Researcher: The target is the pre-mRNA-splicing factor CWC24 from Vairimorpha, or possibly one domain of it. The site spans a helix, nearby loops and a strand near the C terminus.

Target sequence: MEHKTICTPFNKTGYCKYGDACKYSHIRINTQSLENICPICRLKISSAVFTNCNHEYCKECITESKDALEKCVFCGEETHGIFYKK

Starting minibinder: KKKKKKIKKIIKIKKDGRIYPITKEAIKKSSIVKLTKEGLKIMKEFGADEVEVKDEEGEYLLIKNAESAEKYVKELEQ

Structure prediction before any mutation:
């Protein structure tokens, strides 16, 4: 059996111009955009902290780590051991 | 004469794997650089490994590496 291909527009935005006529799977993986998923634990972020490059991480993942996250996983920019909450 | 009301906040520091609450005057609204410097001053004052600070506007800062943060701030000022 062939694997069903995910409809990329629907997966990213929740909209597809073909609607119910679309032959691809209308499934939203990881609930929302990737910006709401912590790359450390791969779970939805409920309590966010941000790097100086404005990328989002779980506060718990950052505080519980023995090592400071030295470089942002998203862009490789140095964090300098500093994390912000809006 | 109007009396200025001083706002106090609980600041959490981490030292030797333990978290301690410290009560200090709220940090005035500042740039990220100035808020980082205030956090570093607190870390030096208490010999802390980490600090969580908030300014009076609710801006939140967590410093997990004082050496890296200090180098960064010095580079920005030069």
């Amino acid at each position: 059996m062939e694997h069903k291909t995910i409809c990329t527009p629907f997966n990213k935005t929740g909209y597809c111009k073909y609607g119910d006529a679309c032959k691809y799977s209308h499934i939203r993986i990881n609930t929302q955009s990737l910006e709401n998923i912590c790359p450390i634990c791969r779970l939805k972020i409920s309590s966010a902290v941000f790097t100086n490059c404005n990328h989002e991480y779980c506060k718990e993942c950052i505080t519980e780590s023995k090592d400071a996250l030295e470089k942002c996983v998203f862009c490789g920019e140095e964090t300098h051991g500093i994390f912000y909450k809006k | 004469k109007k009396k200025k009301k001083k706002i106090k906040k609980i600041i959490k520091i981490k030292k030797d794997g333990r978290i301690y609450p410290i009560t200090k005057e709220a940090i005035k609204k500042s740039s990220i650089v100035k808020l980082t410097k205030e956090g570093l001053k607190i870390m030096k004052e208490f010999g802390a490994d980490e600090v969580e600070v908030k300014d009076e506007e609710g801006e939140y800062l967590l410093i997990k590496n004082a050496e890296s943060a200090e180098k960064y701030v010095k580079e920005l000022e030069q």

How do they meet?

Modeller: The binder's fourth strand pairs with the target's backbone at F83, and its second helix lies against target H80 and I82. All structures and outcomes here are computed, not measured. Each variant is compared with the template, the best design so far. Residues belong to the binder unless assigned to the target.

Researcher: In the third strand, E52 forms a salt bridge with target K59, while Y60 in the fourth rests on target Y84 and K85. What do E52→K and Y60→A do?

Modeller: The variant is expected to be a weaker binder, with no reliable placement on the target. Lysine could repel target K59, and alanine removes a broad packing surface, so either change may contribute.

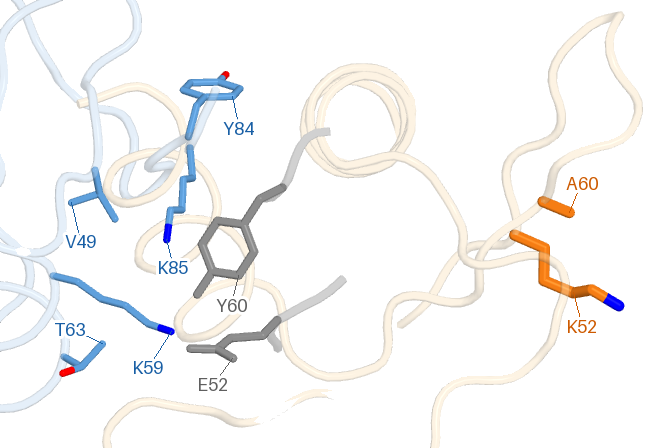
Y60→A and E52→K are overlaid on the template's pose near target K59, Y84 and K85, with old side chains gray, new ones orange and target residues blue. These views use one predicted model apiece and draw its polar contacts as dashes; the text follows the consensus of the predictions, so the two can differ.

Researcher: What about Y60→Q with Y72→T? In the second helix, Y72 covers target H80 and I82.

Modeller: A weaker binder is expected here too, and its position is uncertain. Smaller polar side chains probably cover the target less well than the aromatic rings.

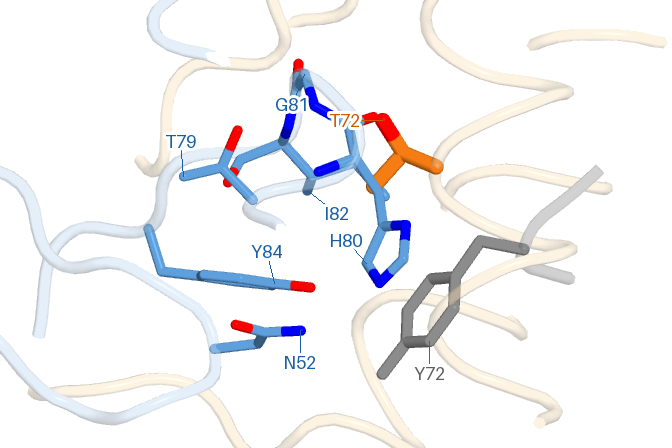
Y72→T is overlaid on the template's pose beside target H80 and I82.

Researcher: I32, in the first helix, touches target Y84. Loop residue K64 hydrogen-bonds to the backbone of target I62, T63 and S65, contacts target I62, A68 and F83, and pairs its backbone with target G81. How do I32→R and K64→R fare?

Modeller: This is expected to be a much stronger binder, and it becomes the template. R32 still touches target Y84. R64 keeps the bonds to target I62, S65 and G81 and lies against target I62, T63, L69 and F83. Arginine's broad, charged tip may suit the backbone carbonyls at the end of the target helix, though neither change is tested alone.

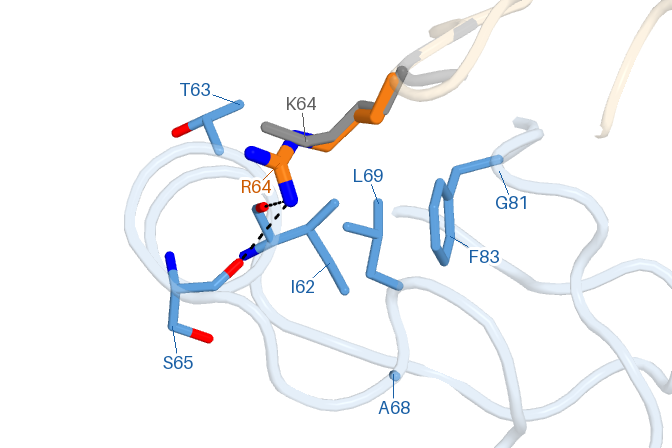
K64→R is shown among target I62, T63, S65, L69, G81 and F83.

Researcher: L62 shares a backbone hydrogen bond with target F83 and leans against that residue. Suppose L62→F accompanies R64→M at the helix end?

Modeller: Expect a much weaker binder, without a dependable pose. Methionine cannot donate arginine's side-chain hydrogen bonds, and phenylalanine may crowd the paired strands.

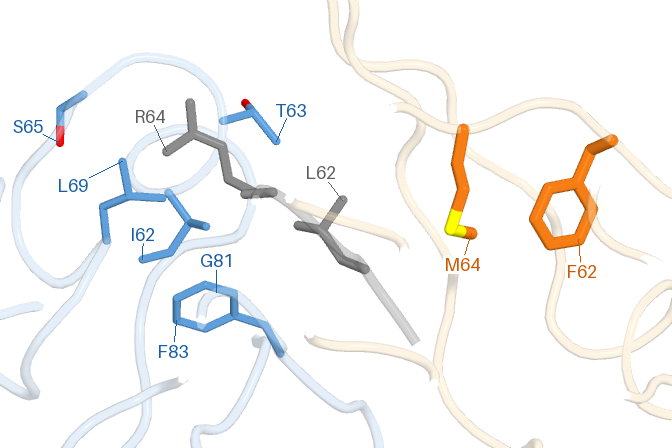
R64→M and L62→F are overlaid on the template's pose near target I62, S65 and F83.

Researcher: Neither K9 in the first strand nor K29 in a loop contacts the target consistently. What follows from K9→W and K29→P?

Modeller: Predicted binding is about the same, so the template stays. Neither new residue engages the target. Elsewhere, Y60 gains contact with target V49 and K59, and K54 approaches the like-charged target K59. K14 loses a bond to target T63, and R64 loses packing against target I62 and F83. These shifts may offset each other.

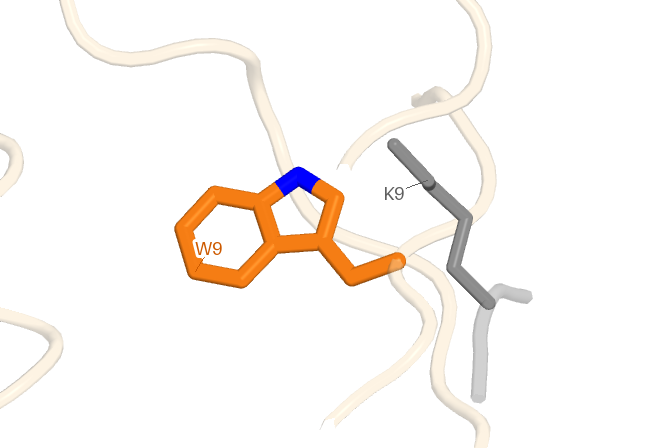
K9→W is shown with the old binder overlaid on the new pose and no target residue close enough to draw.

Researcher: K14 bonds to the backbone of target T63, L61 touches target Y84, and S68 in the second helix meets target H80. And with K14→R, L61→V and S68→L?

Modeller: The result is expected to be a stronger binder, and all three changes enter the template. R14 only grazes target T63, while V61 and L68 keep their predecessors' partners. Leucine may cover the target histidine better than serine, but its share of the gain is unknown.

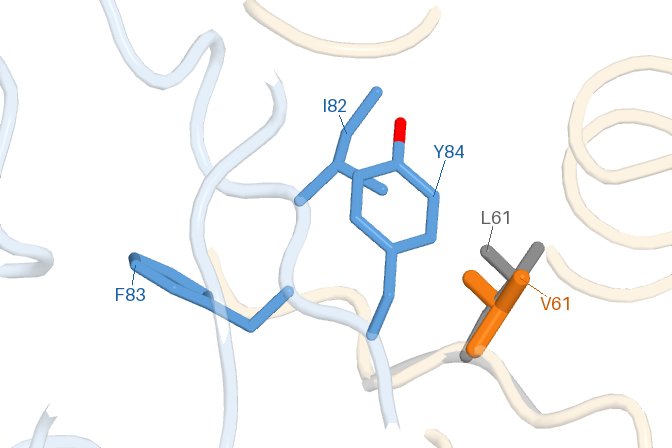
L61→V is shown beside target I82, F83 and Y84.

Researcher: Consider E50→K, N65→Q and L68→A. E50 in the third strand brushes target T63, loop residue N65 brushes target H80 and G81, and L68 rests on target H80.

Modeller: That combination is expected to be a much weaker binder. K50 meets target T63, Q65 meets target A68, and L62 gains target I62. The binder's A68 still touches target H80. Alanine may bury less surface, but the contacts don't readily explain so large a loss.

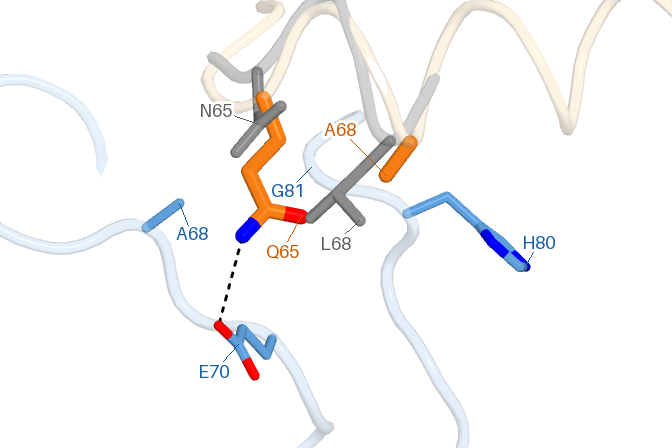
N65→Q and L68→A are shown near target A68, E70, H80 and G81.

Researcher: E59 lightly touches target K85 from the fourth strand. What if E59→W joins L62→S, opposite target F83, and L68→F, against target H80?

Modeller: A much weaker binder is expected, and no clear arrangement emerges. Serine can still make backbone bonds, so lost leucine packing is one plausible cause. The added rings could also fit poorly.

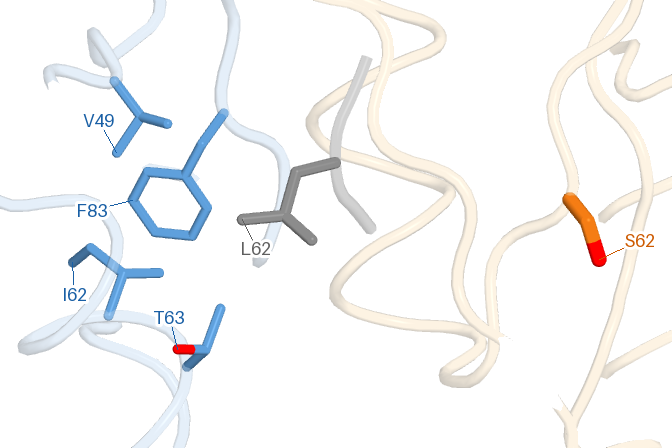
L62→S is overlaid on the template's pose near target V49, I62, T63 and F83.

Researcher: K34 in the first helix has no lasting target contact, and I63 in the fourth strand just reaches target G81. What comes of K34→E and I63→V?

Modeller: They give what is expected to be a much weaker binder. E34 makes no lasting contact either, and V63 still just reaches target G81, so the contacts leave this unexplained.

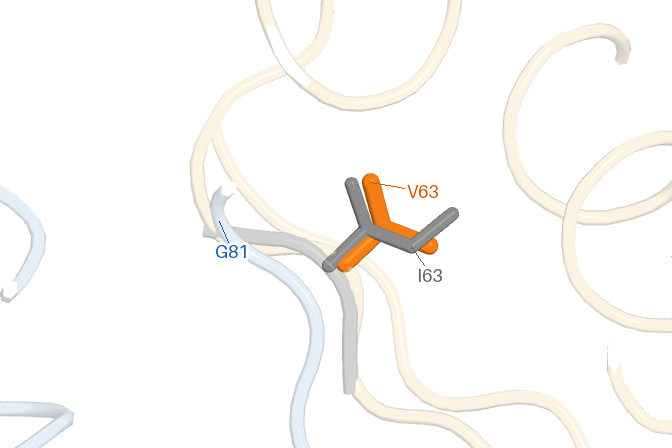
I63→V is shown beside target G81.

Researcher: How about E50→I, at the fringe of target T63, with Y72→F, over target H80 and I82?

Modeller: The expectation is a much weaker binder that cannot be placed reliably. Tyrosine's hydroxyl might matter, or branched isoleucine might sit badly at position 50. The pair cannot distinguish these.

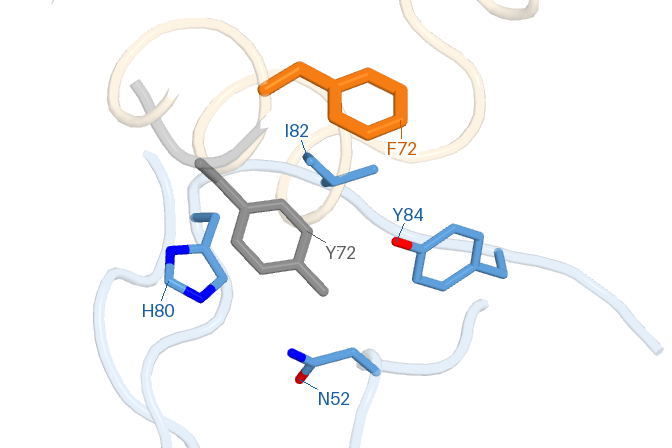
Y72→F is overlaid on the template's pose near target N52, H80, I82 and Y84.

Researcher: Y60 lies on target Y84 and K85, and L68 on target H80. Where do Y60→I and L68→Y lead?

Modeller: This variant is expected to be a much weaker binder, with uncertain geometry. Isoleucine lacks tyrosine's flat face, and a ring at position 68 may be too bulky.

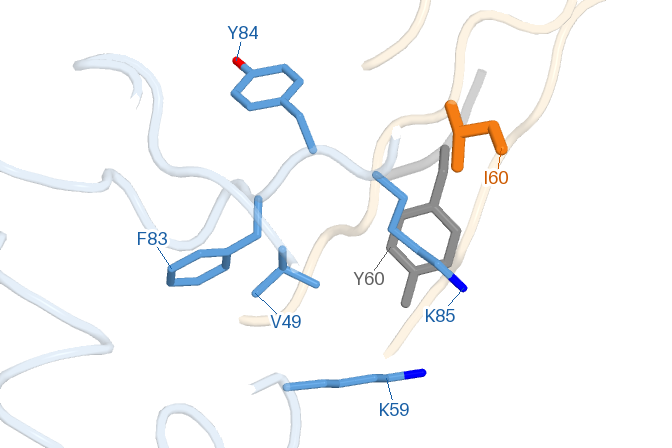
Y60→I is shown near target V49, Y84 and K85.

Researcher: Take R14→I, L62→N and L68→M, where the old residues skim target T63, pair with target F83 and touch target H80, respectively.

Modeller: Binding is expected to be much weaker, and the pose is unresolved. Polar asparagine seems a poor neighbor for target F83, although the other changes could contribute.

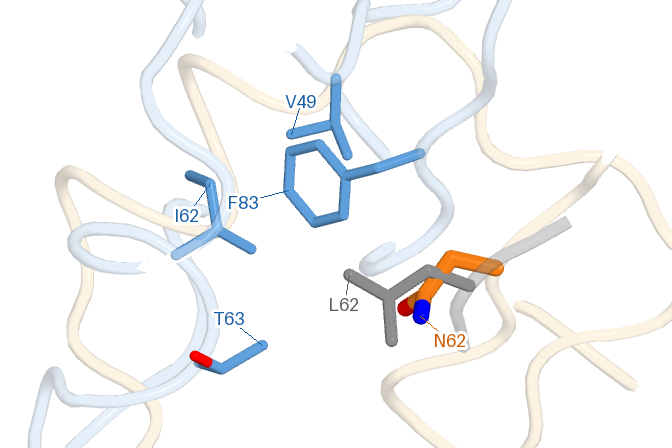
L62→N is overlaid on the template's pose near target I62 and F83.

Researcher: A69 makes a backbone hydrogen bond with target H80 and nestles against target I82. What happens with A69→S plus L62→E, opposite target F83?

Modeller: Again a much weaker binder is expected, with no trustworthy pose. Both changes put polar groups against hydrophobic target residues, where shedding water is probably costly.

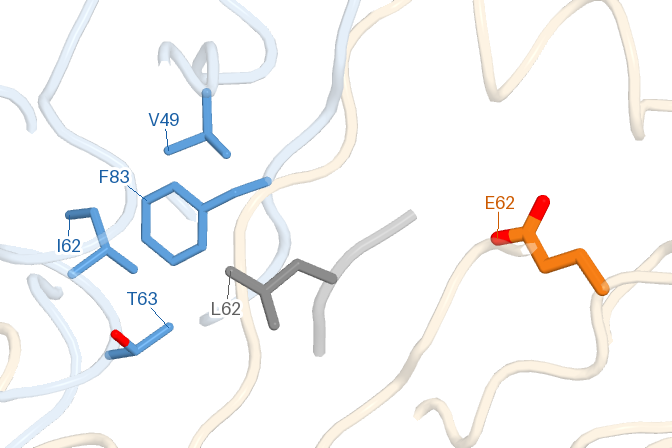
L62→E is overlaid on the template's pose near target V49, I62 and F83.

Researcher: And E50→M with K54→E, both in the third strand? E50 grazes target T63, and K54 has no consistent partner.

Modeller: This one is expected to be a stronger binder and becomes the template. M50 settles against target T63, R14 now bonds to that residue's backbone, and E54 has no regular contact. Flexible, uncharged methionine may fit where lysine and isoleucine accompanied losses. Removing a positive charge in the vicinity of target K59 could also help.

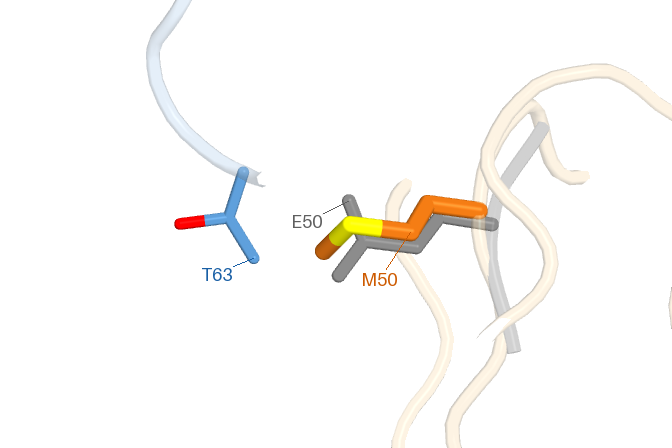
E50→M is shown beside target T63.

Researcher: Loop residue K3 has no stable target contact, T36 in the first helix skims target I82, and I63 skims target G81. What of K3→P, T36→V and I63→V?

Modeller: It is expected to bind about as well, and the template is kept. V36 now rests on target I82, P3 stays unengaged, and V63 still skims target G81. Tolerance of I63→V here casts suspicion on K34→E in the earlier loss, though the backgrounds differ.

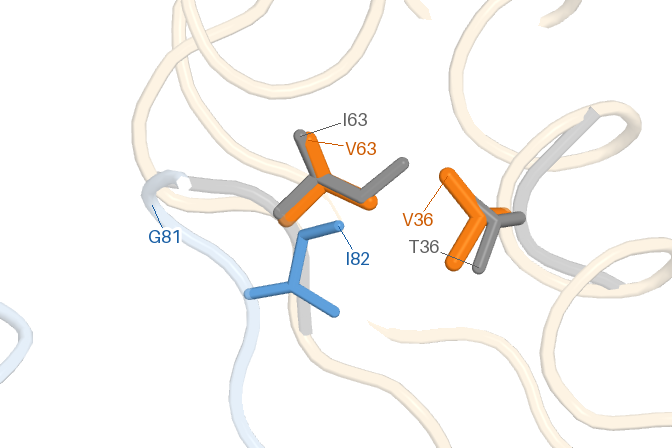
T36→V and I63→V are shown near target G81 and I82.

Researcher: V61 touches target Y84, N65 brushes target A68, H80 and G81, and Y72 covers target H80 and I82. How do V61→R, N65→H and Y72→S compare?

Modeller: They are expected to make a much weaker binder, with no settled placement. Serine gives up the ring over target I82, and arginine may be awkward in valine's space.

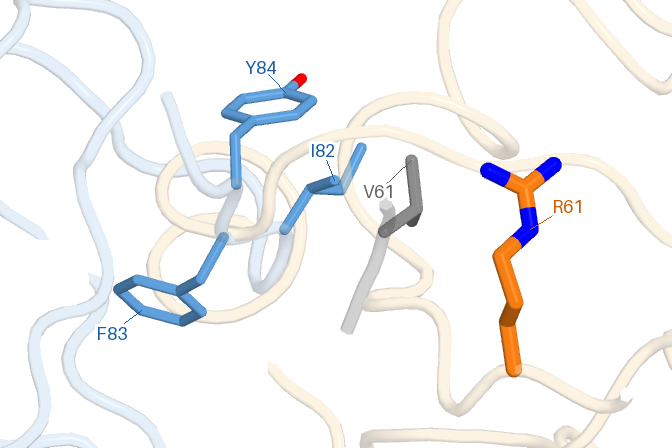
V61→R is overlaid on the template's pose beside target I82, F83 and Y84.

Researcher: What about E52→Q at the salt bridge to target K59, N65→S at that light loop contact, and A69→N against target H80 and I82?

Modeller: The variant is expected to be a much weaker binder, and its contacts cannot be assigned. Glutamine lacks the charge for the bridge, while asparagine may crowd the spot that alanine fills.

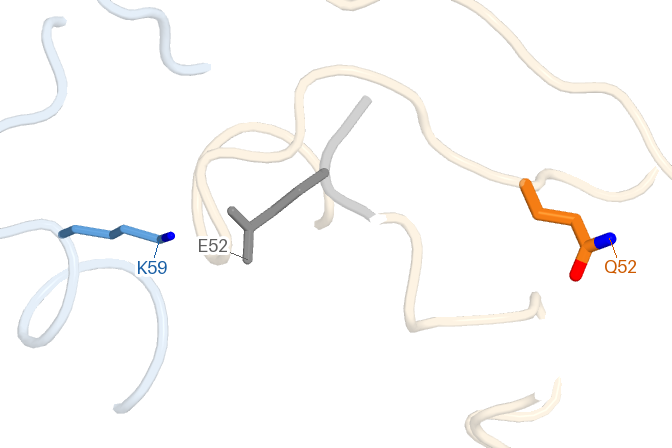
E52→Q is overlaid on the template's pose beside target K59.

Researcher: R14 bonds to target T63's backbone, R32 touches target Y84, and Y60 lies on target Y84 and K85. What do R14→P, R32→I and Y60→W bring?

Modeller: A much weaker binder is expected. P14 loses the bond, I32 still touches target Y84, W60 adds target V49 to tyrosine's partners, and L62 gains target T63. Proline may disturb the first strand enough to outweigh the added packing, but no change is isolated.

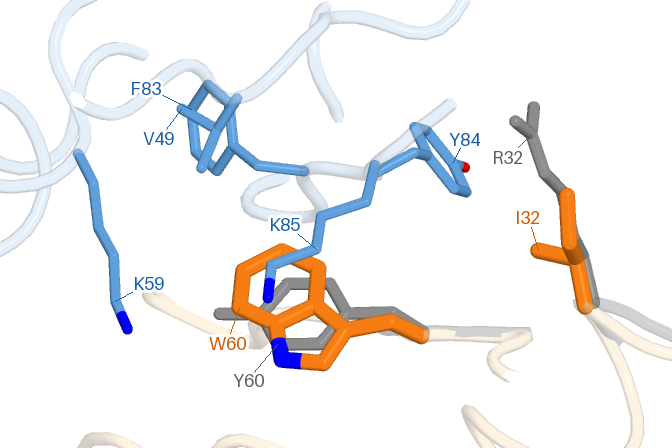
Y60→W and R32→I are shown near target V49, Y84 and K85.

Researcher: Which design comes out best overall?

Modeller: The template carrying K14→R, I32→R, E50→M, K54→E, L61→V, K64→R and S68→L. It is expected to be a much stronger binder than the start, and its interface is predicted with confidence.

Its sequence: KKKKKKIKKIIKIRKDGRIYPITKEAIKKSSRVKLTKEGLKIMKEFGADMVEVEDEEGEYVLIRNAELAEKYVKELEQ

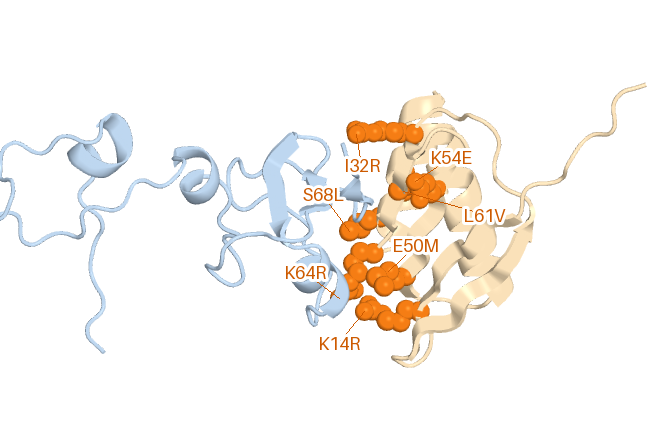
The final complex shows the target in pale blue and the binder in pale orange, with side chains that differ from the start as orange spheres.

Researcher: So what does this target want from a binder?

Modeller: The predictions favor backbone bonds from L62, R64 and A69 to target F83, G81 and H80, surrounded by well-fitted side chains. Since changes came in groups, individual preferences are inferences. They point to leucine at 62 against target F83, a small residue at 69 against target I82, and leucine at 68 against target E70 and H80. Tyrosines suit 60, over target Y84 and K85, and 72, over target H80 and I82, while V61 and R32 also flank target Y84.

Along the target helix, the predictions favor arginine at 64 to donate hydrogen bonds, methionine at 50 and a donor at 14 beside target T63, and a negative charge at 52 facing target K59. They argue against polar or aromatic replacements at 62, shrinking either tyrosine, rings at 68, larger polar residues at 69, and giving up the salt bridge.